The target is a bacterial phage-related protein: MKLIQWLGSSRTDVRAFPEDARIDAGWQLELVQRGEDPDDWKPMPTIDPGVREIRIREASGAFRIIYLATFEDRVLVLHAFQKKTQVTPKKDIELASQRLKRWRREI

The starting antibody Fv, with chains H: and L: each numbered sequentially (target residues have no prefix): VH: QVQLVQSGAEVKKPGSSVKVSCKASGGSKNFRVISWVRQAPGQGLEYLGEVFLKKGYANYNKKFKGRVTITADKSTSTAYMELSSLRSEDTAVYYCARFLYSYLLSDNTDTYWGQGTMVTVSS VL: DVVMTQSPLSLPVTLGQPASISCRSSQSLLDQDGNNALNWFQQRPGQSPRRLIYKASNLDSGVPDRFSGSGSGTDFTLKISRVEAEDVGVYYCMQHTPYLLTFGQGTKLEIK

Predicted complex (target, then binder):
């Protein structure tokens, strides 16, 4: 089972989700840790070819978790946020990309 | 009062199925995830699986994969555990419970256990 | 799967004497916040289990302070400073690392 490596504030941001969204996020990330696909996801190739966005819908809103899990031993969580528009905001794409670039330099 | 109330005792024949219910009452907001645990007479506790009541997502102990089905009815705040192809070894008290365990949950709540449901499998 | 191993499985204790129960996991239970995903439960005869300790060392509400938990990573201990008659029962450790729950075999505590 892969370990989660949380980049930047991503863990704190997921923990700040409303409780039902947080439980849902945990379930979906566990699937990814087992090497499975989350129930609802979208590729994010503009960040990196293997990067994906988990899509979570709750009564309180729409939530997103951007991750990379092409490794045998880990899942990188790059960014987590509540979606306010239909399209993922440019700032959220840029933040996830910046965190991945930094992580790669430091390994 | 916050509690988990289970359905009554069952006597079953080998090869049949049993479905146990677990109703969360007195504060159903506190019961987002319900776990199932069993205990054979004179034996230890054994985890079967769990369900997220709101979405019906279920996880299973690999040992019981294919024989156990755990479901939820969100409208009644009720979890169900169905065990198929019953054997005499499945004779046990079946508990539903809520544990303090969440990798991502920050508001760890008290643990609650249902009263248990005796399931007897006899030929 | 995470395997939980308890020692001893049977623990006869003289009333008023200390008791110690060991629990070992096949994997580290330490999370990113520095907490151990390890609980201790007590099951008195004929009753549902009751949580005593959470996060390896935190006493649950209403649990007497003669109970304590210690350890980190893979090795954990439940201690009772002075055993009382009401402490008779079976004690279980339980791990809950990401959506996986496993119990130790149980330790039966008896007064002798």
């Amino acid at each position: 089972m892969k370990l989660i490596q949380w980049l930047g504030s991503s863990r704190t941001d997921v923990r700040a989700f409303p409780e039902d969204a947080r439980i849902d996020a945990g379930w979906q990330l566990e699937l990814v840790q087992r090497g499975e696909d989350p129930d609802d996801w979208k590729p994010m190739p503009t960040i990196d070819p293997g990067v994906r966005e988990i899509r979570i819908r709750e009564a309180s809103g729409a939530f997103r978790i951007i991750y990379l899990a092409t490794f045998e031993d880990r899942v990188l969580v790059l960014h987590a946020f509540q979606k306010k528009t239909q399209v993922t905001p440019k700032k959220d794409i840029e933040l996830a990309s910046q965190r991945l670039k930094r992580w790669r330099r430091e390994i | 009062q916050v509690q988990l109330v289970q359905s009554g005792a069952e006597v079953k024949k080998p090869g049949s199925s049993v479905k146990v219910s677990c109703k969360a009452s007195g504060g159903s907001k506190n019961f987002r995830v319900i776990s199932w645990v069993r205990q054979a007479p004179g034996q230890g506790l054994e985890y079967l699986g769990e369900v997220f009541l709101k979405k019906g997502y279920a996880n299973y102990n690999k040992k019981f994969k294919g024989r156990v089905t755990i479901t939820a009815d969100k409208s009644t705040s009720t979890a169900y555990m169905e065990l198929s192809s019953l054997r005499s070894e499945d004779t046990a008290v079946y508990y539903c419970a809520r544990f303090l365990y969440s990798y991502l949950l920050s508001d760890n709540t008290d643990t609650y256990w249902g009263q248990g449901t005796m399931v007897t499998v006899s030929s | 799967d995470v395997v939980m191993t308890q020692s001893p499985l049977s623990l006869p204790v003289t009333l008023g004497q200390p008791a110690s129960i060991s629990c070992r996991s096949s994997q580290s239970l330490l999370d990113q916040d520095g907490n151990n995903a390890l609980n201790w439960f007590q099951q008195r005869p004929g009753q549902s289990p009751r949580r005593l300790i959470y996060k390896a060392s935190n006493l649950d509400s209403g649990v007497p302070d003669r109970f304590s938990g210690s350890g980190s990573g893979t090795d954990f201990t439940l201690k009772i400073s002075r055993v009382e008659a009401e402490d008779v029962g079976v004690y279980y450790c339980m791990q809950h690392t990401p959506y996986l729950l496993t119990f130790g075999q149980g330790t039966k505590l008896e007064i002798k």

Every structure and outcome here is a computed prediction, and none is a laboratory measurement.

## Variant 1: light-chain loops

L:Gln32Leu + L:Tyr99Glu replaces a glutamine hydrogen-bonded to the Ile4 backbone and a tyrosine lying against Gly26, Trp27 and Glu30. After these edits, the binder shows a large loss in predicted affinity relative to the start. No reliable pose emerges, though a carboxylate beside Glu30 would plausibly be repelled.

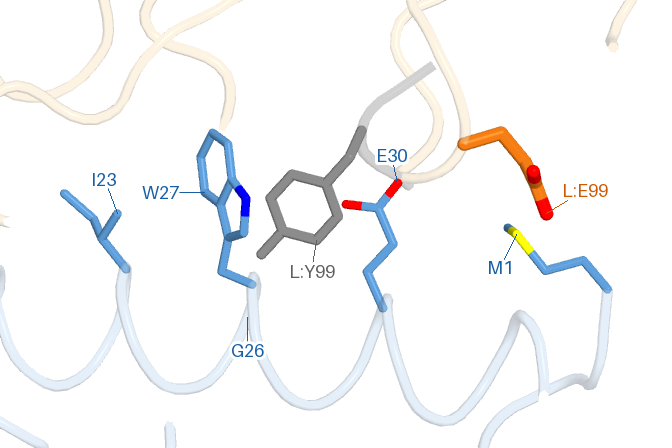
L:Tyr99Glu overlaid on the earlier pose near Trp27 and Glu30, with the old side chain gray, the new orange and target residues blue. Throughout, dashed lines are the polar contacts of just the one model drawn; the text goes by what most predictions agree on, which may be fewer bonds.

## Variant 2: hydrophobic replacements

H:Tyr57Val + H:Leu105Phe + L:Asp33Trp changes a tyrosine on Asp24 and Trp27, a leucine on Arg22 and Ile23, and an aspartate paired with Arg11. In sum, the prediction is a large setback. The binder cannot be placed with confidence, so no single edit can be blamed.

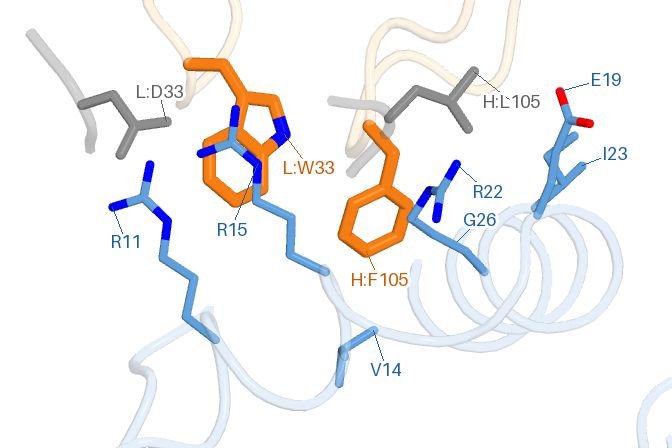
H:Leu105Phe and L:Asp33Trp with Arg11, Arg22 and Ile23.

## Variant 3: both CDR3 loops

H:Leu104Glu + L:Tyr99Ser replaces a leucine touching Trp6, Val14 and Gly26, along with the tyrosine beside Glu30. The modelled hold on the target loosens greatly. The pose is uncertain, but both edits probably give up useful nonpolar surface.

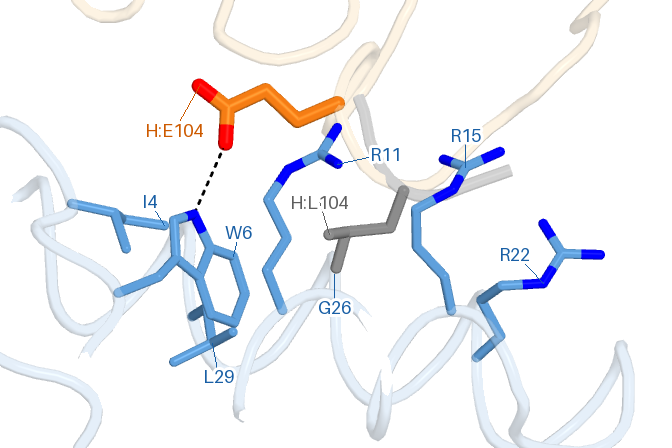
H:Leu104Glu with Trp6, Gly26 and Leu29.

## Variant 4: two added charges

H:Ala58Lys + H:Leu105Asp changes an alanine grazing Trp27 and the leucine on Arg22 and Ile23. The computation suggests much poorer binding. There is no dependable pose, although burying an aspartate against Ile23 would likely be costly.

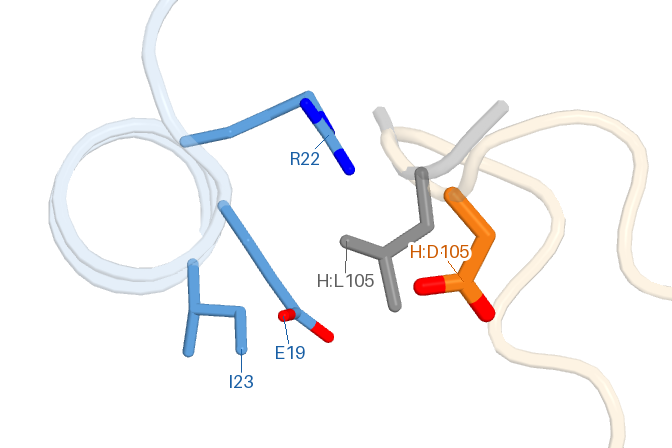
H:Leu105Asp with Glu19, Arg22 and Ile23.

## Variant 5: hydrogen-bonding positions

H:Tyr57Thr + L:Gln32Leu replaces the residues hydrogen-bonded to Asp24 and the Ile4 backbone. The predicted call is a large loss, leaving the start as the best design so far. The new contacts are uncertain, but threonine may be too short to span Asp24 and Trp27, and a leucine side chain cannot hydrogen-bond.

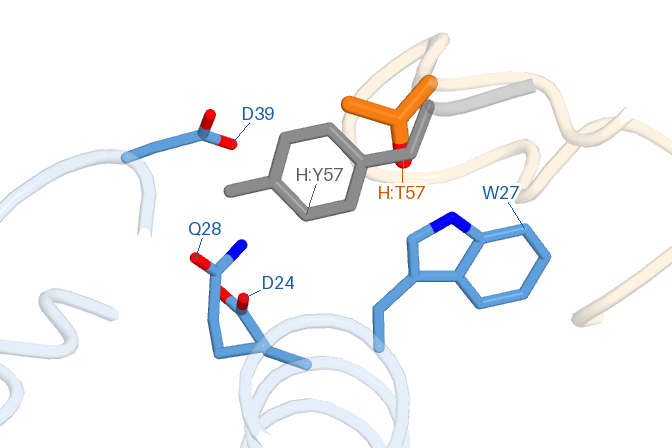
H:Tyr57Thr overlaid on the earlier pose near Asp24 and Trp27.

## Variant 6: CDR-H2 and CDR-H3

H:Phe52Met + H:Lys54Pro + H:Leu105Phe changes a ring on Ile23, Asp24 and Trp27, a lysine bridging Asp20 and Glu58, and the leucine on Arg22 and Ile23. After these edits, predicted affinity rises sharply, and all three are carried forward.

H:Phe105 lies among Trp6, Val14, Arg22, Gly26 and Leu29, while H:Met52 keeps Asp24 and Trp27. H:Pro54 makes no lasting contact, and H:Arg32 switches its Asp20 salt bridge to Glu58. Gly26, lacking a side chain, plausibly leaves room for a ring in this mostly nonpolar patch. Still, H:Leu105Phe also appears in variant 2, so any benefit seems to depend on its company.

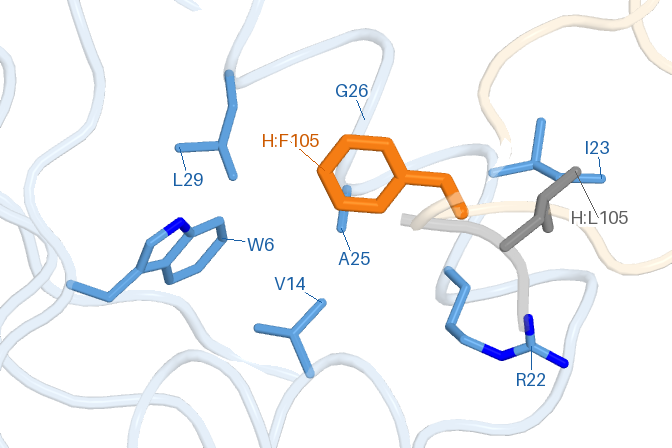
H:Leu105Phe with Trp6, Val14, Arg22, Gly26 and Leu29.

## Variant 7: around Trp27 and Glu30

H:Met52Ile + H:Tyr101Val + L:Pro98Lys alters the methionine on Asp24 and Trp27, a tyrosine brushing Trp27 and Glu30, and a proline on Met1 and Glu30. The modelled hold loosens greatly compared with variant 6. The pose shifts, H:Ile52 keeps only Trp27, H:Val101 just grazes it, and L:Lys98 finds no steady partner. Lost packing is a likely cause.

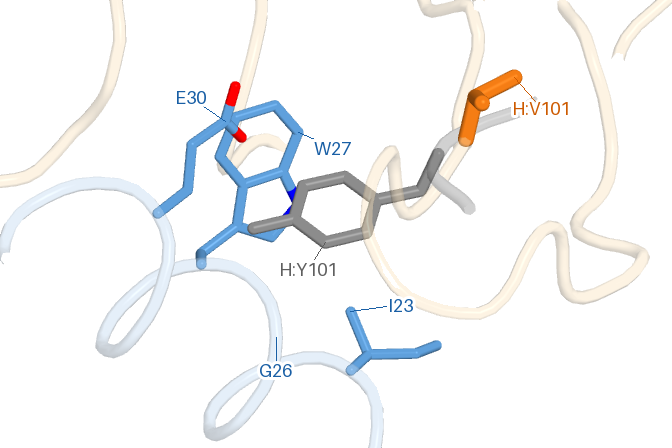
H:Tyr101Val with Trp27 and Glu30.

## Variant 8: two arginines

L:Leu59Arg + L:Tyr99Arg replaces a leucine with no stable target contact and a tyrosine that now makes a backbone hydrogen bond with Glu30. The computation suggests better binding, and both edits join the best design so far.

L:Arg99 lies against Trp27 and forms a salt bridge with Glu30, while L:Gln32 trades a hydrogen bond to Trp6 for packing against Ile4. The new charge pair is the likeliest explanation, since L:Arg59 stays out of contact, but neither edit is tested alone.

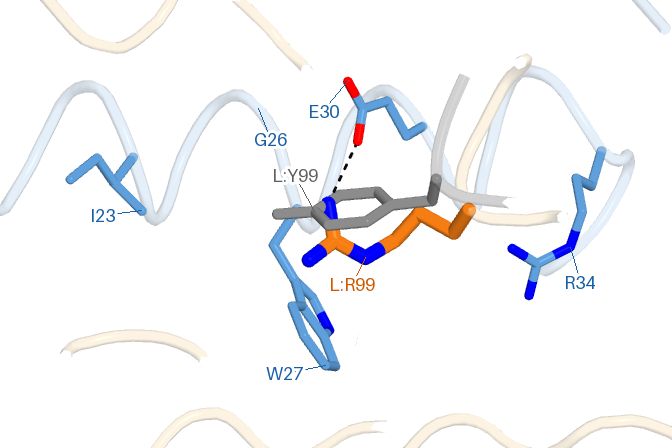
L:Tyr99Arg with Trp27, Glu30 and Arg34.

## Variant 9: larger side chains

H:Val33Ile + H:Met52Trp enlarges two residues resting on Trp27. The predicted result is a large setback from variant 8. In a shifted pose, H:Trp52 lies on Ile23 and Asp24, H:Ile33 only skims the target, and H:Arg32 loses its salt bridges to Asp24 and Glu58. The added bulk may displace the binder.

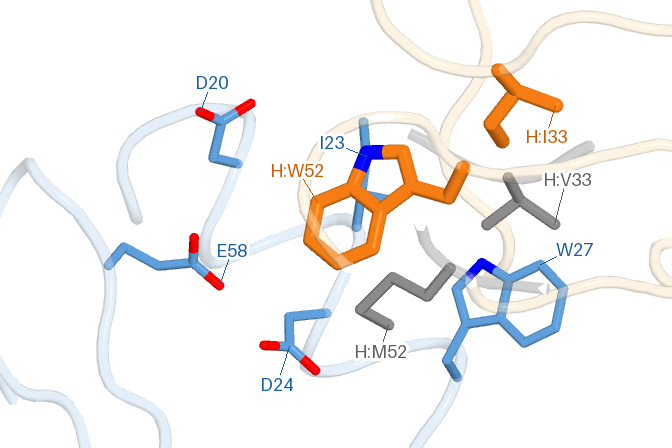
H:Met52Trp and H:Val33Ile with Ile23, Asp24 and Trp27.

## Variant 10: three loops

H:Phe31Asn + H:Met52Trp + L:Gln32Glu changes a phenylalanine with no regular partner, the methionine on Asp24 and Trp27, and the glutamine on Ile4. The predicted call is a loss. H:Asn31 hydrogen-bonds to Glu19, H:Trp52 packs broadly and L:Glu32 pairs with Arg11. However, the pose shifts and H:Arg32 loses contacts with Asp20, Ile23 and Asp24, which may outweigh those additions.

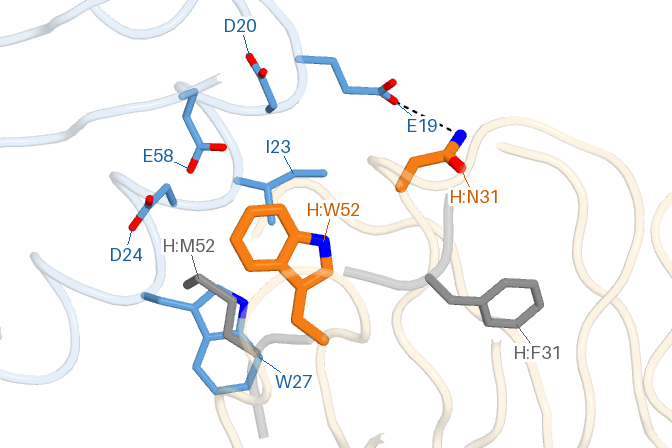
H:Met52Trp and H:Phe31Asn with Glu19, Ile23, Asp24 and Trp27.

## Variant 11: similar-sized replacements

H:Arg32Lys + H:Met52Phe + L:Gln32Glu replaces the arginine bridging Asp24 and Glu58, plus the same methionine and glutamine. After these edits, expected affinity falls. H:Phe52 covers Ile23, Asp24 and Trp27, but H:Lys32 pairs only with Asp20, and L:Glu32 loses the Ile4 hydrogen bond. Lysine probably cannot reproduce the bridging of arginine's broad guanidinium group.

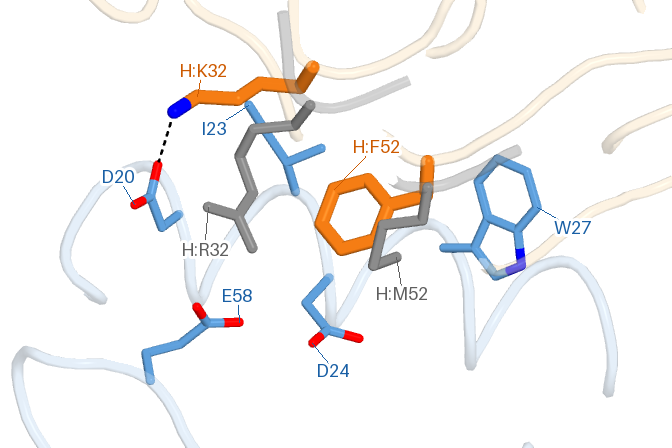
H:Arg32Lys and H:Met52Phe with Asp20, Asp24, Trp27 and Glu58.

## Variant 12: the interface edge

H:Ala58Thr + H:Tyr103Gly changes residues that only brush Trp27 and Arg15, respectively. In sum, the prediction is a large setback. The new residues also make only glancing contacts, which hardly explains it. Glycine may loosen CDR-H3, with effects farther away: H:Arg32 loses both salt bridges and L:Pro98 leaves Gln33.

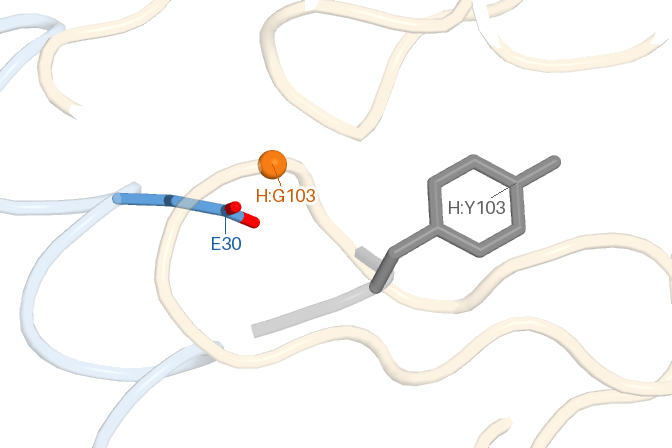
H:Tyr103Gly near Glu30, with the old binder overlaid on the new pose.

## Variant 13: both CDR1 loops

H:Arg32Lys + L:Gln32Glu revisits the arginine on Asp24 and Glu58 and the glutamine on Ile4, keeping H:Met52. The modelled hold loosens. H:Lys32 rests on Ile23 and L:Glu32 on Ile4, both without polar bonds. This pair thus carries a predicted cost even without the H:Met52Phe of variant 11.

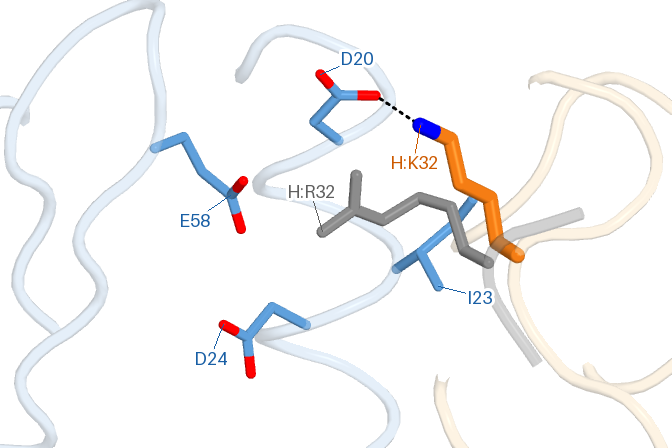
H:Arg32Lys with Asp20, Ile23, Asp24 and Glu58.

## Variant 14: beside Trp27

H:Val33Ile + H:Ala58Thr enlarges the valine on Trp27 and the alanine grazing it. The computation suggests essentially unchanged binding, and neither edit is kept. H:Ile33 adds Ile23, while H:Arg32 loses its Asp24 bridge. This tolerance points toward H:Met52Trp and H:Tyr103Gly as the likelier liabilities in variants 9 and 12.

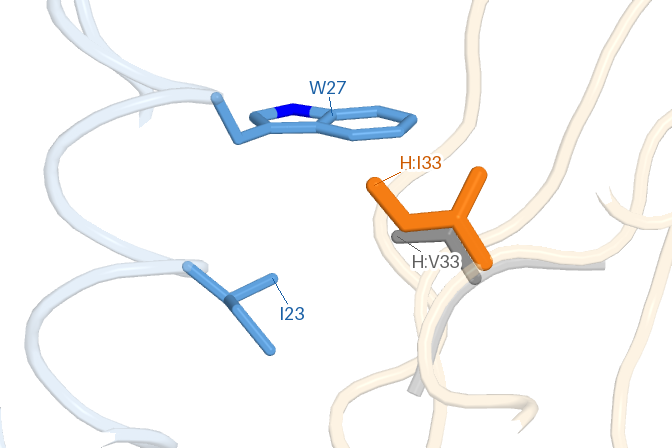
H:Val33Ile with Ile23 and Trp27.

## Variant 15: peripheral positions

H:Phe31Asn + H:Thr109Lys changes two residues without persistent target contacts. The predicted call is no real change, so variant 8 stands. Neither new residue engages the target, which probably explains it, although H:Lys29 gains Glu19 and H:Arg32 loses its Asp24 bridge.

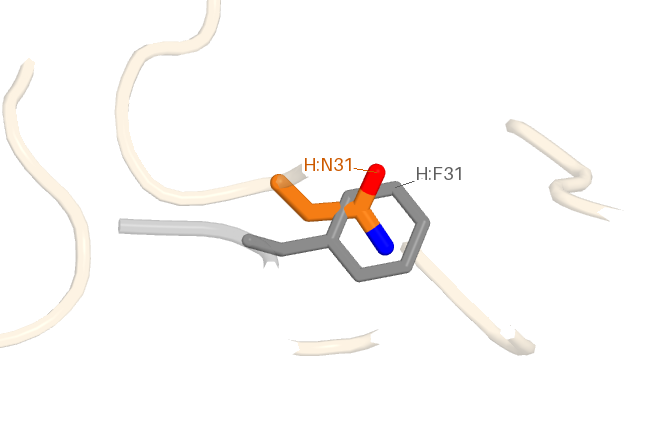
H:Phe31Asn, with no target residue close enough to draw.

## Variant 16: nonpolar CDR3 residues

H:Asp107Trp + L:Pro98Leu + L:Arg99Leu replaces an aspartate bridging Arg15 and Arg22, the proline on Met1, Glu30 and Gln33, and the arginine paired with Glu30. After these edits, predicted affinity drops. H:Trp107 lies on Arg22, and both leucines pack and make backbone hydrogen bonds with Arg34, apparently too little to repay the lost salt bridges.

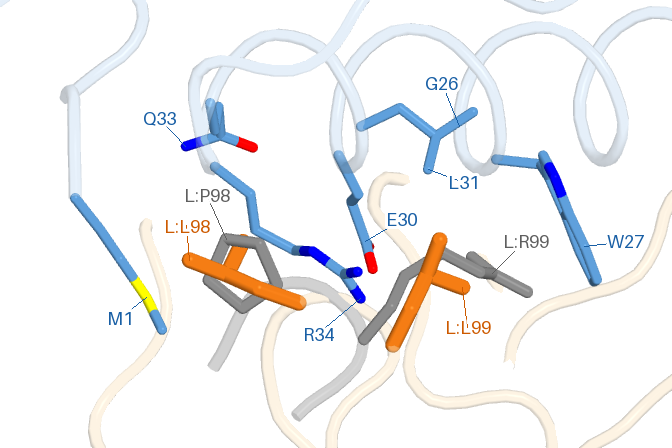
L:Pro98Leu and L:Arg99Leu with Met1, Trp27, Glu30 and Arg34.

## Variant 17: polar light-chain residues

L:Gln32Glu + L:Pro98Gln changes the glutamine on Ile4 and that same proline. The predicted result is roughly neutral, and the edits are not kept. L:Glu32 bonds to Trp6 and Arg11, and L:Gln98 to Arg34, while H:Arg32 loses its Asp24 bridge. Since glutamate is tolerated here, H:Arg32Lys becomes the stronger suspect in variants 11 and 13.

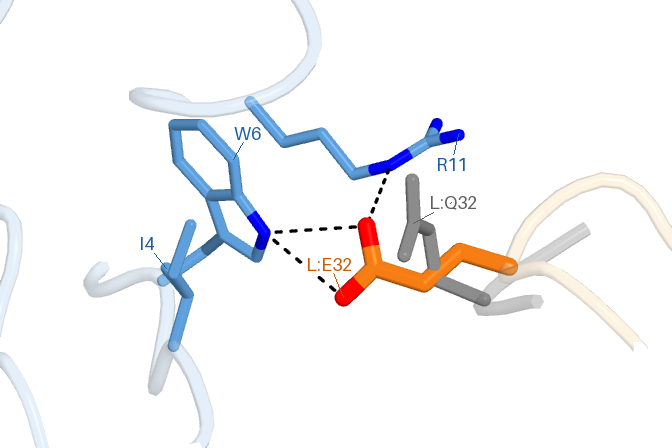
L:Gln32Glu with Ile4, Trp6 and Arg11, the old binder overlaid on the new pose.

## What the predictions favor

The best design overall is variant 8, predicted to bind far better than the start, with a confidently modelled interface. It carries H:Phe52Met + H:Lys54Pro + H:Leu105Phe + L:Leu59Arg + L:Tyr99Arg.

Its sequence: VH: QVQLVQSGAEVKKPGSSVKVSCKASGGSKNFRVISWVRQAPGQGLEYLGEVMLPKGYANYNKKFKGRVTITADKSTSTAYMELSSLRSEDTAVYYCARFLYSYLFSDNTDTYWGQGTMVTVSS VL: DVVMTQSPLSLPVTLGQPASISCRSSQSLLDQDGNNALNWFQQRPGQSPRRLIYKASNRDSGVPDRFSGSGSGTDFTLKISRVEAEDVGVYYCMQHTPRLLTFGQGTKLEIK

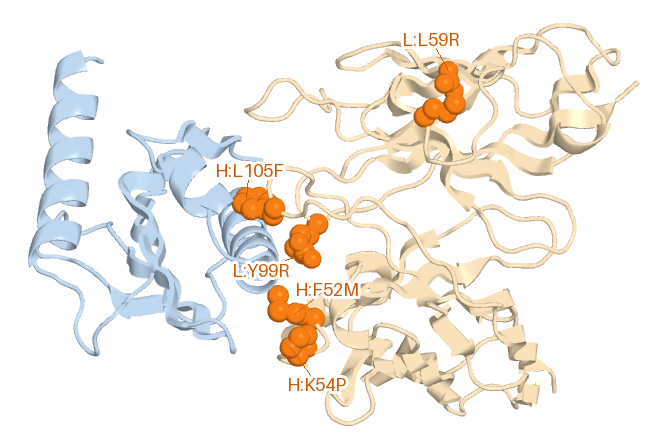
The final complex, target pale blue and binder pale orange, with side chains that differ from the start as orange spheres.

The predictions favor a nonpolar center surrounded by matched charges, though each preference is inferred from combined edits. The center takes an aromatic ring at H:105 against Trp6, Val14, Gly26 and Leu29, with leucine beside it at H:104. H:Val33, a flexible H:Met52 and H:Tyr57 cover Trp27. Around this, H:Arg32 and H:Lys55 meet Asp24 and Glu58, L:Arg99 meets Glu30, H:Asp107 meets Arg15 and Arg22, and L:Asp33 meets Arg11.

The predictions disfavor designs with acids at H:104, H:105 or L:99, short side chains at H:57, tryptophan at H:52, glycine at H:103 or lysine at H:32. They also argue against adding hydrophobic bulk at the expense of the surrounding salt bridges.